Designing a minibinder against a DUF3168 domain-containing protein

The target is a DUF3168 domain-containing protein from Sphingomonadales: MSDAAQTVRTALVAALQGEPVLDGVAVYGADAPAGVLPRIEVGEPASSDWSTKSWQGRELRTAIVVRVAGGQSDRLAAMRAAAEQAGETLGRDLPGWRVVSALFLRSRTVEQKGIRALVVEHRIRVMEVA

The starting binder has 80 residues: SALEALVEELKSRLKAELDELKKEFGVSADIEFELDEDGGYLIKVKINNPVEEKKEKEFYDKVEDLIDEAAAELEEALSQ

The site centres on a target strand running from Arg98 to Arg106, flanked by Arg61, Arg123, Arg125, a helix carrying Glu84 and Glu88, and a loop carrying Arg92. The binder's second strand pairs with that strand, and its second helix lies alongside. Every structure and outcome here is a model's prediction, not a laboratory measurement.

Each candidate is made from, and compared with, the template, meaning the best design so far. Substitutions are always in the binder, and residues numbered above 80 always belong to the target.

What happens with p.Val45Ala and p.Lys57Asp? Val45 makes backbone hydrogen bonds to Ala102 and Phe104 and rests against Leu103, while Lys57, in the second helix, has no stable contact. Predicted affinity rises, and this candidate becomes the template. Ala45 gives up Leu103 but keeps the backbone bonds, and Asp57 forms a salt bridge with the target's Arg61. The charge reversal plausibly suits this arginine-rich surface, though either substitution could be responsible.

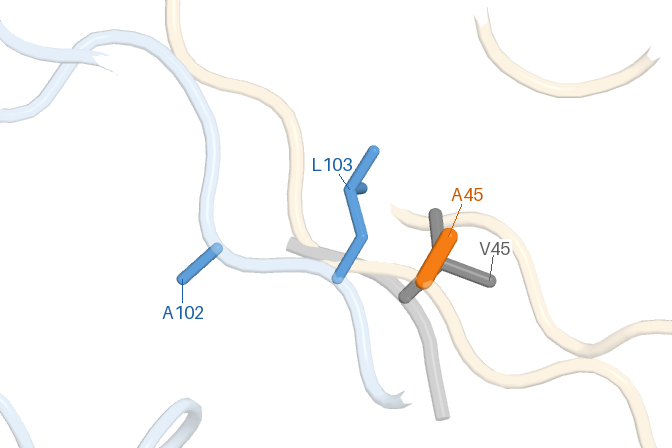
The p.Val45Ala substitution near target Ala102 and Leu103, with the old side chain gray, the new one orange and the target blue. In every panel, a dashed line is a polar contact in that particular model; the discussion ignores those that don't recur across predictions.

How do p.Glu53Ile and p.Glu64Phe fare? In the second helix, Glu53 pairs with Arg106, and Glu64 pairs with Arg123 and Arg125 and hydrogen-bonds to Ser101. The candidate ranks far worse, and the model cannot place it reliably. Hydrophobic replacements probably leave those arginines without charge partners.

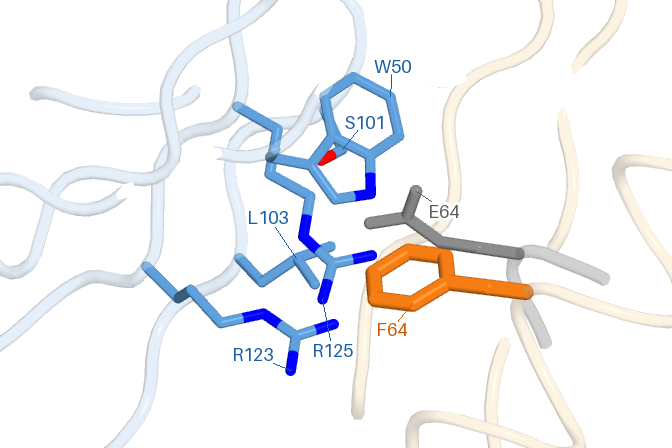
The p.Glu64Phe substitution, overlaid on the template's pose, near target Ser101, Arg123 and Arg125.

What about p.Asp36Asn, p.Tyr41Leu, p.Lys46Leu and p.Glu64Asp? Asp36, in the first strand, forms a salt bridge with Arg92. Tyr41 lies against Val100 and bonds to Arg92 through its backbone, Lys46 meets Glu84 and Phe104, and Glu64 holds its arginines. Predicted affinity falls sharply, with no dependable binding mode. Two lost charges and a shorter acid at 64 may all contribute.

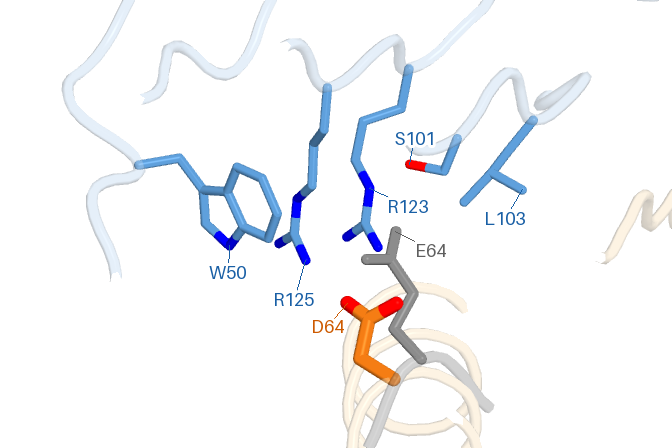
The p.Glu64Asp substitution, overlaid on the template's pose, near target Ser101, Arg123 and Arg125.

Where do p.Leu42Phe and p.Asp57Gln lead? Leu42 sits against Arg92, Val99 and Val100, and Asp57 pairs with the target's Arg61. Predicted affinity is much lower. Phe42 no longer reaches Val99, Gln57 has no lasting contact, and Arg92 loses its bonds to the binder's Glu34 and Tyr41. The larger ring may disturb the fit around Arg92, but the missing charge could also matter.

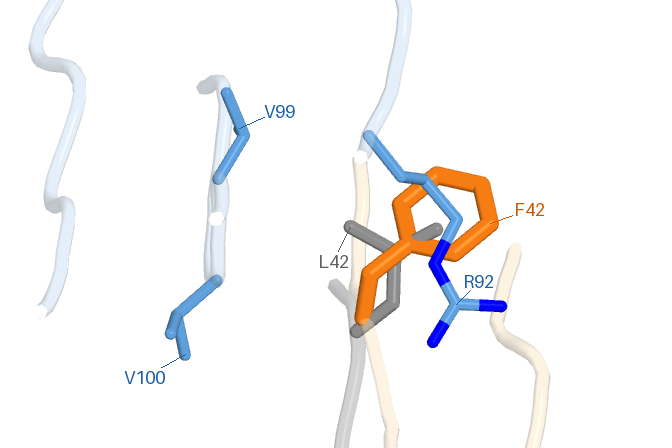
The p.Leu42Phe substitution beside target Arg92, Val99 and Val100.

What does p.Lys22Glu do? Lys22, in the first helix, makes no regular contact with the target. This candidate ranks better and is the new template. Glu22 makes none either, and Tyr41's backbone bond to Arg92 disappears, so the contacts do not explain the gain. A more negative binder might suit the basic site at long range.

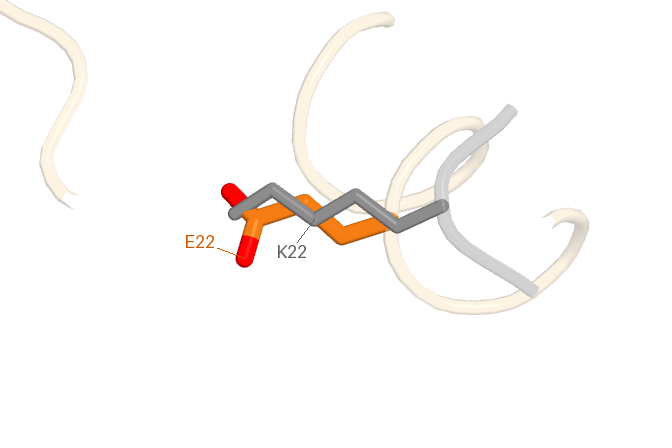
The p.Lys22Glu substitution, with no target residue close enough to draw.

How does the template take p.Asp36Thr, p.Ile43Val, p.Lys44Glu and p.Glu76Ala? Asp36 pairs with Arg92. Ile43 makes backbone bonds to Val100 and Ala102 and touches Ser101, Lys44 donates hydrogen bonds to the backbone of Glu88 and Leu90, and Glu76 has no stable contact. Predicted affinity drops a long way. Val43 keeps its contacts and the binder's Asp38 gains a salt bridge with Arg98, but Thr36 only grazes Arg92 and Glu44 loses the hydrogen bonds. Glutamate cannot donate to carbonyls as lysine does, which probably accounts for part of the loss.

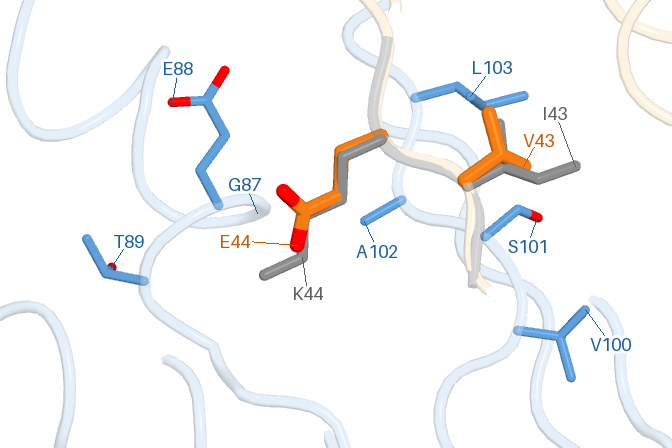
The p.Ile43Val and p.Lys44Glu substitutions near target Glu88, Val100, Ser101 and Ala102.

What follows from p.Glu56Met and p.Tyr60Leu? Both sit in the second helix and touch Leu105. Glu56 also pairs with Arg106, while Tyr60 covers Leu103 and hydrogen-bonds to the Phe104 backbone. The candidate ranks worse. Met56 retains Leu105, and Leu60 touches Leu103 and Arg123, but the salt bridge and hydrogen bond are gone. Despite new contacts from Tyr41 and Lys44, greasy side chains seem an incomplete substitute for ones that both pack and bond.

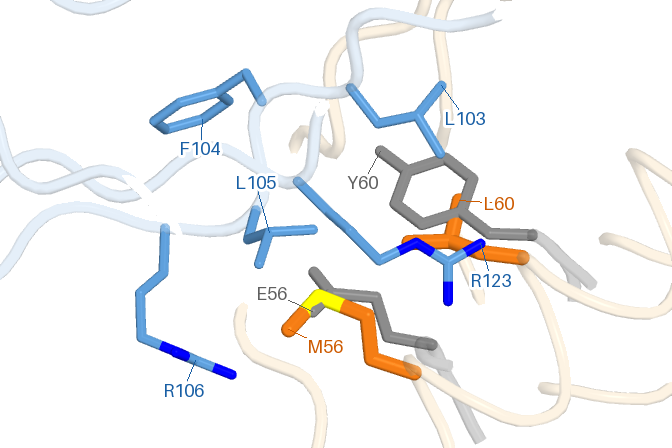
The p.Tyr60Leu and p.Glu56Met substitutions near target Leu103, Phe104, Leu105 and Arg106.

What comes of p.Glu34Tyr, p.Asp36Tyr, p.Tyr41Phe and p.Leu42Ile? Both acids pair with Arg92, Tyr41 touches Val100, and Leu42 nestles among Arg92, Val99 and Val100. Predicted affinity is far lower, and the binder's placement becomes uncertain. Removing both of Arg92's charge partners is a likely cause, though the other substitutions cannot be cleared.

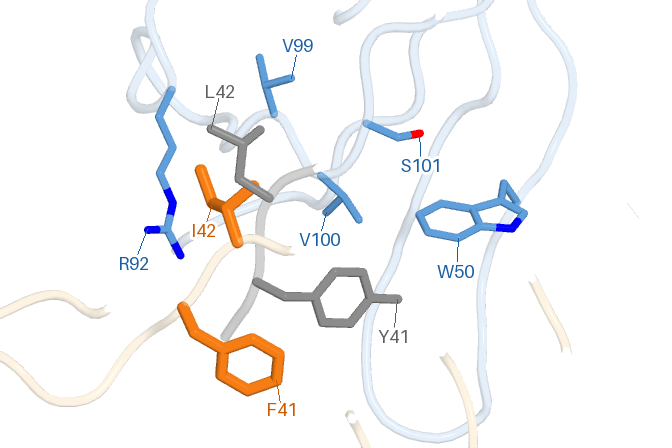
The p.Leu42Ile and p.Tyr41Phe substitutions, overlaid on the template's pose, near target Arg92, Val99 and Val100.

And p.Asp36Tyr with p.Ile43Val, p.Asp61Ser and p.Glu64Ser? Asp36 pairs with Arg92, Ile43 bonds to the target strand, and the binder's Asp61 and Glu64 both pair with Arg123 and Arg125. This combination ranks much worse. Val43 again keeps its contacts. Tyr36 merely leans on Arg92, which loses Glu34 and Leu42, while Ser61 has no stable contact and Ser64 offers only a hydrogen bond to Arg123. Neutral side chains appear to be weak partners for these arginines.

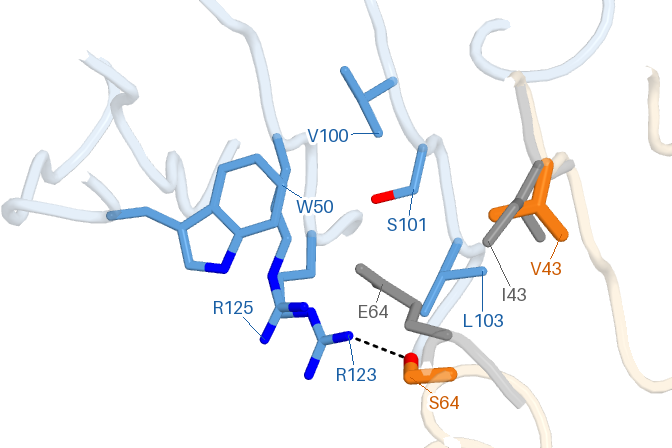
The p.Ile43Val and p.Glu64Ser substitutions near target Val100, Ser101, Arg123 and Arg125.

What is the effect of p.Gly40Val, p.Lys44Glu, p.Glu53Val and p.Glu64Phe? Gly40 just brushes Arg92, Lys44 bonds to the backbone of Glu88 and Leu90, and the glutamates engage Arg106, Arg123 and Arg125. Predicted affinity falls steeply, and no trustworthy complex emerges. Polar anchors are removed across the interface, which probably matters, and the role of Val40 cannot be separated out.

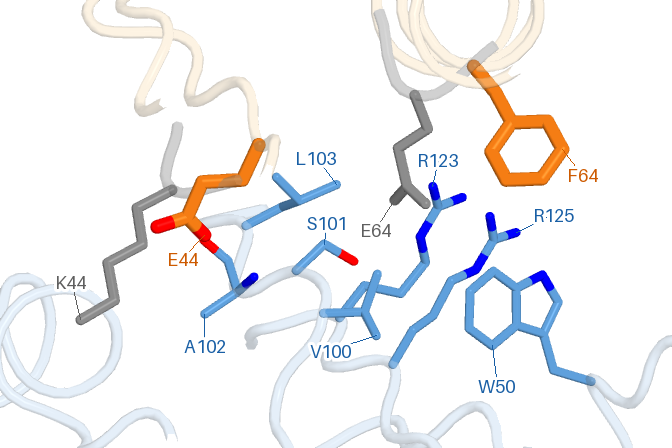
The p.Glu64Phe and p.Lys44Glu substitutions, overlaid on the template's pose, near target Ala102, Arg123 and Arg125.

How does p.Ala5Lys compare? Ala5 lies in the first helix, with no stable target contact. Predicted affinity is essentially unchanged, and the template stays. Lys5 does not engage the target either. Since this added positive charge costs little, net charge alone is a doubtful explanation for the gain at position 22.

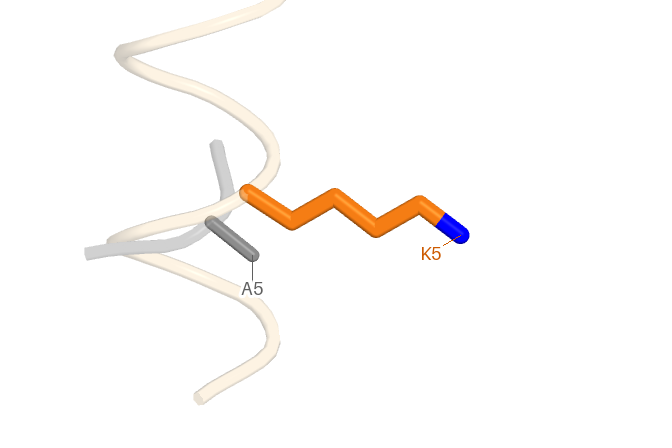
The p.Ala5Lys substitution, with no target residue close enough to draw.

What do p.Tyr41Leu, p.Ile43Thr, p.Ala45Met and p.Glu64Gln bring? The first three positions line the pairing strand, opposite Val100 to Phe104, and Glu64 engages Ser101, Arg123 and Arg125. The candidate ranks far worse, with no convincing placement. Glutamine has glutamate's length without its charge, and the reshaped strand may also fit poorly.

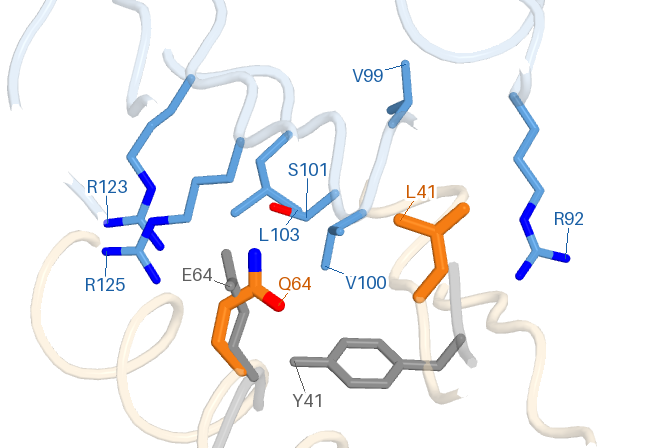
The p.Glu64Gln and p.Tyr41Leu substitutions, overlaid on the template's pose, near target Val100, Arg123 and Arg125.

What happens with p.Asp36Ser and p.Glu53Lys? The original acids pair with Arg92 and Arg106, respectively. Predicted affinity ends up much lower. Ser36 loses touch with the target, and Lys53 still lies against Arg106, now with a like charge. Lost attraction and added repulsion probably combine.

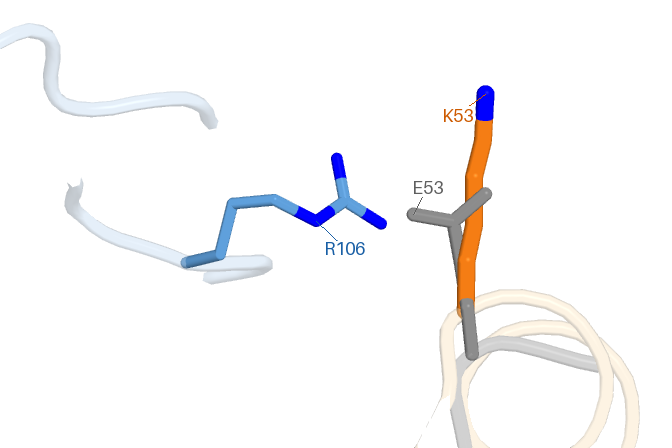
The p.Glu53Lys substitution beside target Arg106.

How do p.Gly40Ala, p.Glu52Asp, p.Ala72Lys and p.Leu78Ile turn out? Gly40, in the pairing strand, grazes Arg92, while Glu52 in a loop and Ala72 and Leu78 in the second helix have no stable contacts. Predicted affinity is higher, and all four pass into the template. Ala40 lightly touches Arg98 as well as Arg92, and the others still make no contact. That scarcely explains the gain, although replacing glycine might stiffen the strand.

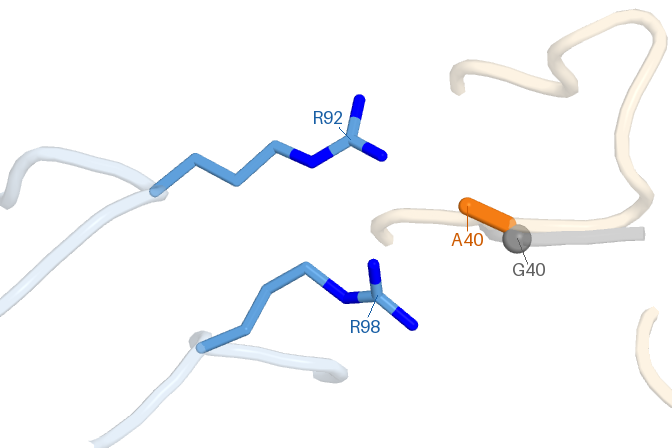
The p.Gly40Ala substitution near target Arg92 and Arg98.

What does p.Glu56Phe do alone? Glu56 rests on Leu105 and pairs with Arg106. Predicted affinity falls heavily, and the model finds no reliable arrangement. As a lone substitution, it shows that this position matters to the prediction. The lost charge may be the cause, and since the candidate carrying Met56 suffers less, the rigid ring may add a penalty.

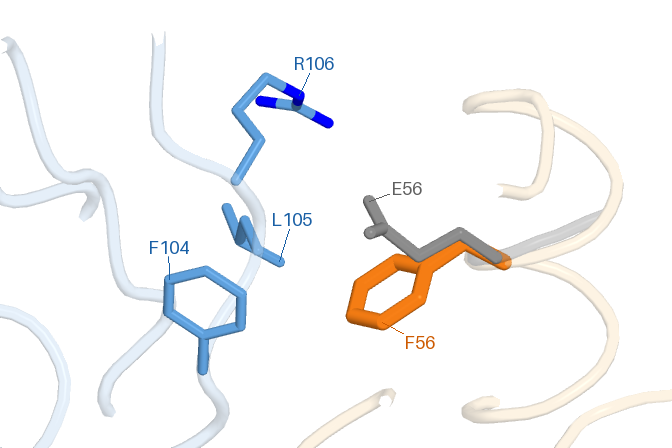
The p.Glu56Phe substitution, overlaid on the template's pose, near target Phe104, Leu105 and Arg106.

What about p.Ala40Asn, p.Leu42Ile, p.Tyr60Gln and p.Asp61Ser? Ala40 skims Arg92 and Arg98, Leu42 contacts Arg92, Val99 and Val100, Tyr60 covers Leu103 to Leu105, and Asp61 pairs with Arg123 and Arg125. The candidate ranks much worse and cannot be positioned with confidence. Losing an aromatic cover and the neighbouring acid plausibly loosens the helix's hold, though the strand changes may contribute.

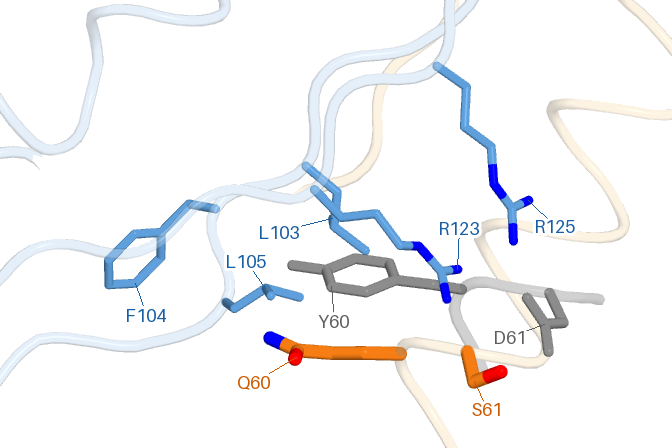
The p.Tyr60Gln and p.Asp61Ser substitutions near target Leu103, Leu105, Arg123 and Arg125.

Where do p.Tyr41Arg and p.Lys44Leu leave the design? Tyr41 lies against Val100, while Lys44 touches Gly87 and Glu88 and bonds to the backbone of Glu88 and Leu90. Predicted affinity is far lower, and the complex is uncertain. Leucine cannot make those bonds, and arginine may be unwelcome near Arg92 and Arg98.

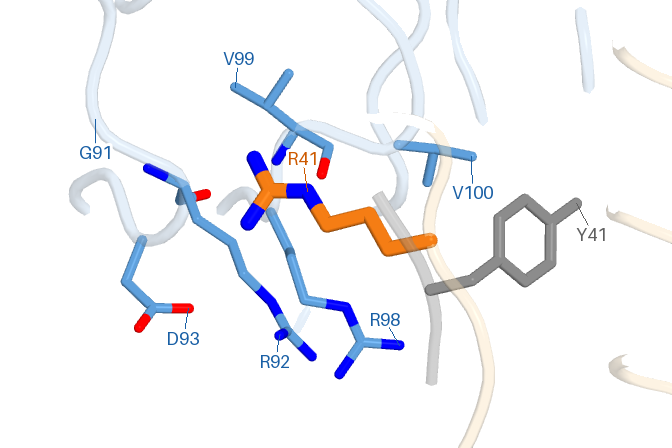
The p.Tyr41Arg substitution, overlaid on the template's pose, near target Arg92, Arg98 and Val100.

The best design carries p.Lys22Glu, p.Gly40Ala, p.Val45Ala, p.Glu52Asp, p.Lys57Asp, p.Ala72Lys and p.Leu78Ile. It ranks far better than the start, with a confidently modelled interface, although Asp57's salt bridge is not among its final contacts.

Its sequence is: SALEALVEELKSRLKAELDELEKEFGVSADIEFELDEDGAYLIKAKINNPVDEKKEDEFYDKVEDLIDEAAKELEEAISQ

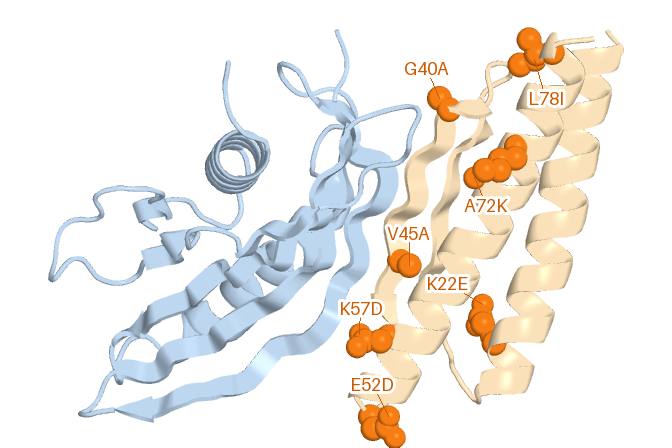
The final complex, with the target pale blue, the binder pale orange and side chains that differ from the start as orange spheres.

For this target, the predictions favor a binder strand paired with Val100, Ala102 and Phe104 through the backbone of Ile43 and Ala45. Tyr41 and Leu42 supply hydrophobic packing around Val100, while Tyr60 covers Leu103 to Leu105 and adds a hydrogen bond. Acids face the arginines: Glu34 and Asp36 for Arg92, Glu53 and Glu56 for Arg106, and Asp61 and Glu64 for Arg123 and Arg125. Lysines belong opposite the target helix, with Lys44 bonding to backbone carbonyls and Lys46 pairing with Glu84.

The predictions disfavor neutralizing or reversing these charges, or trading them for hydrophobic bulk. That evidence is most direct for phenylalanine at 56, since the other interface positions change only in groups. The modelled gains come with the strand pairing and these salt bridges left intact.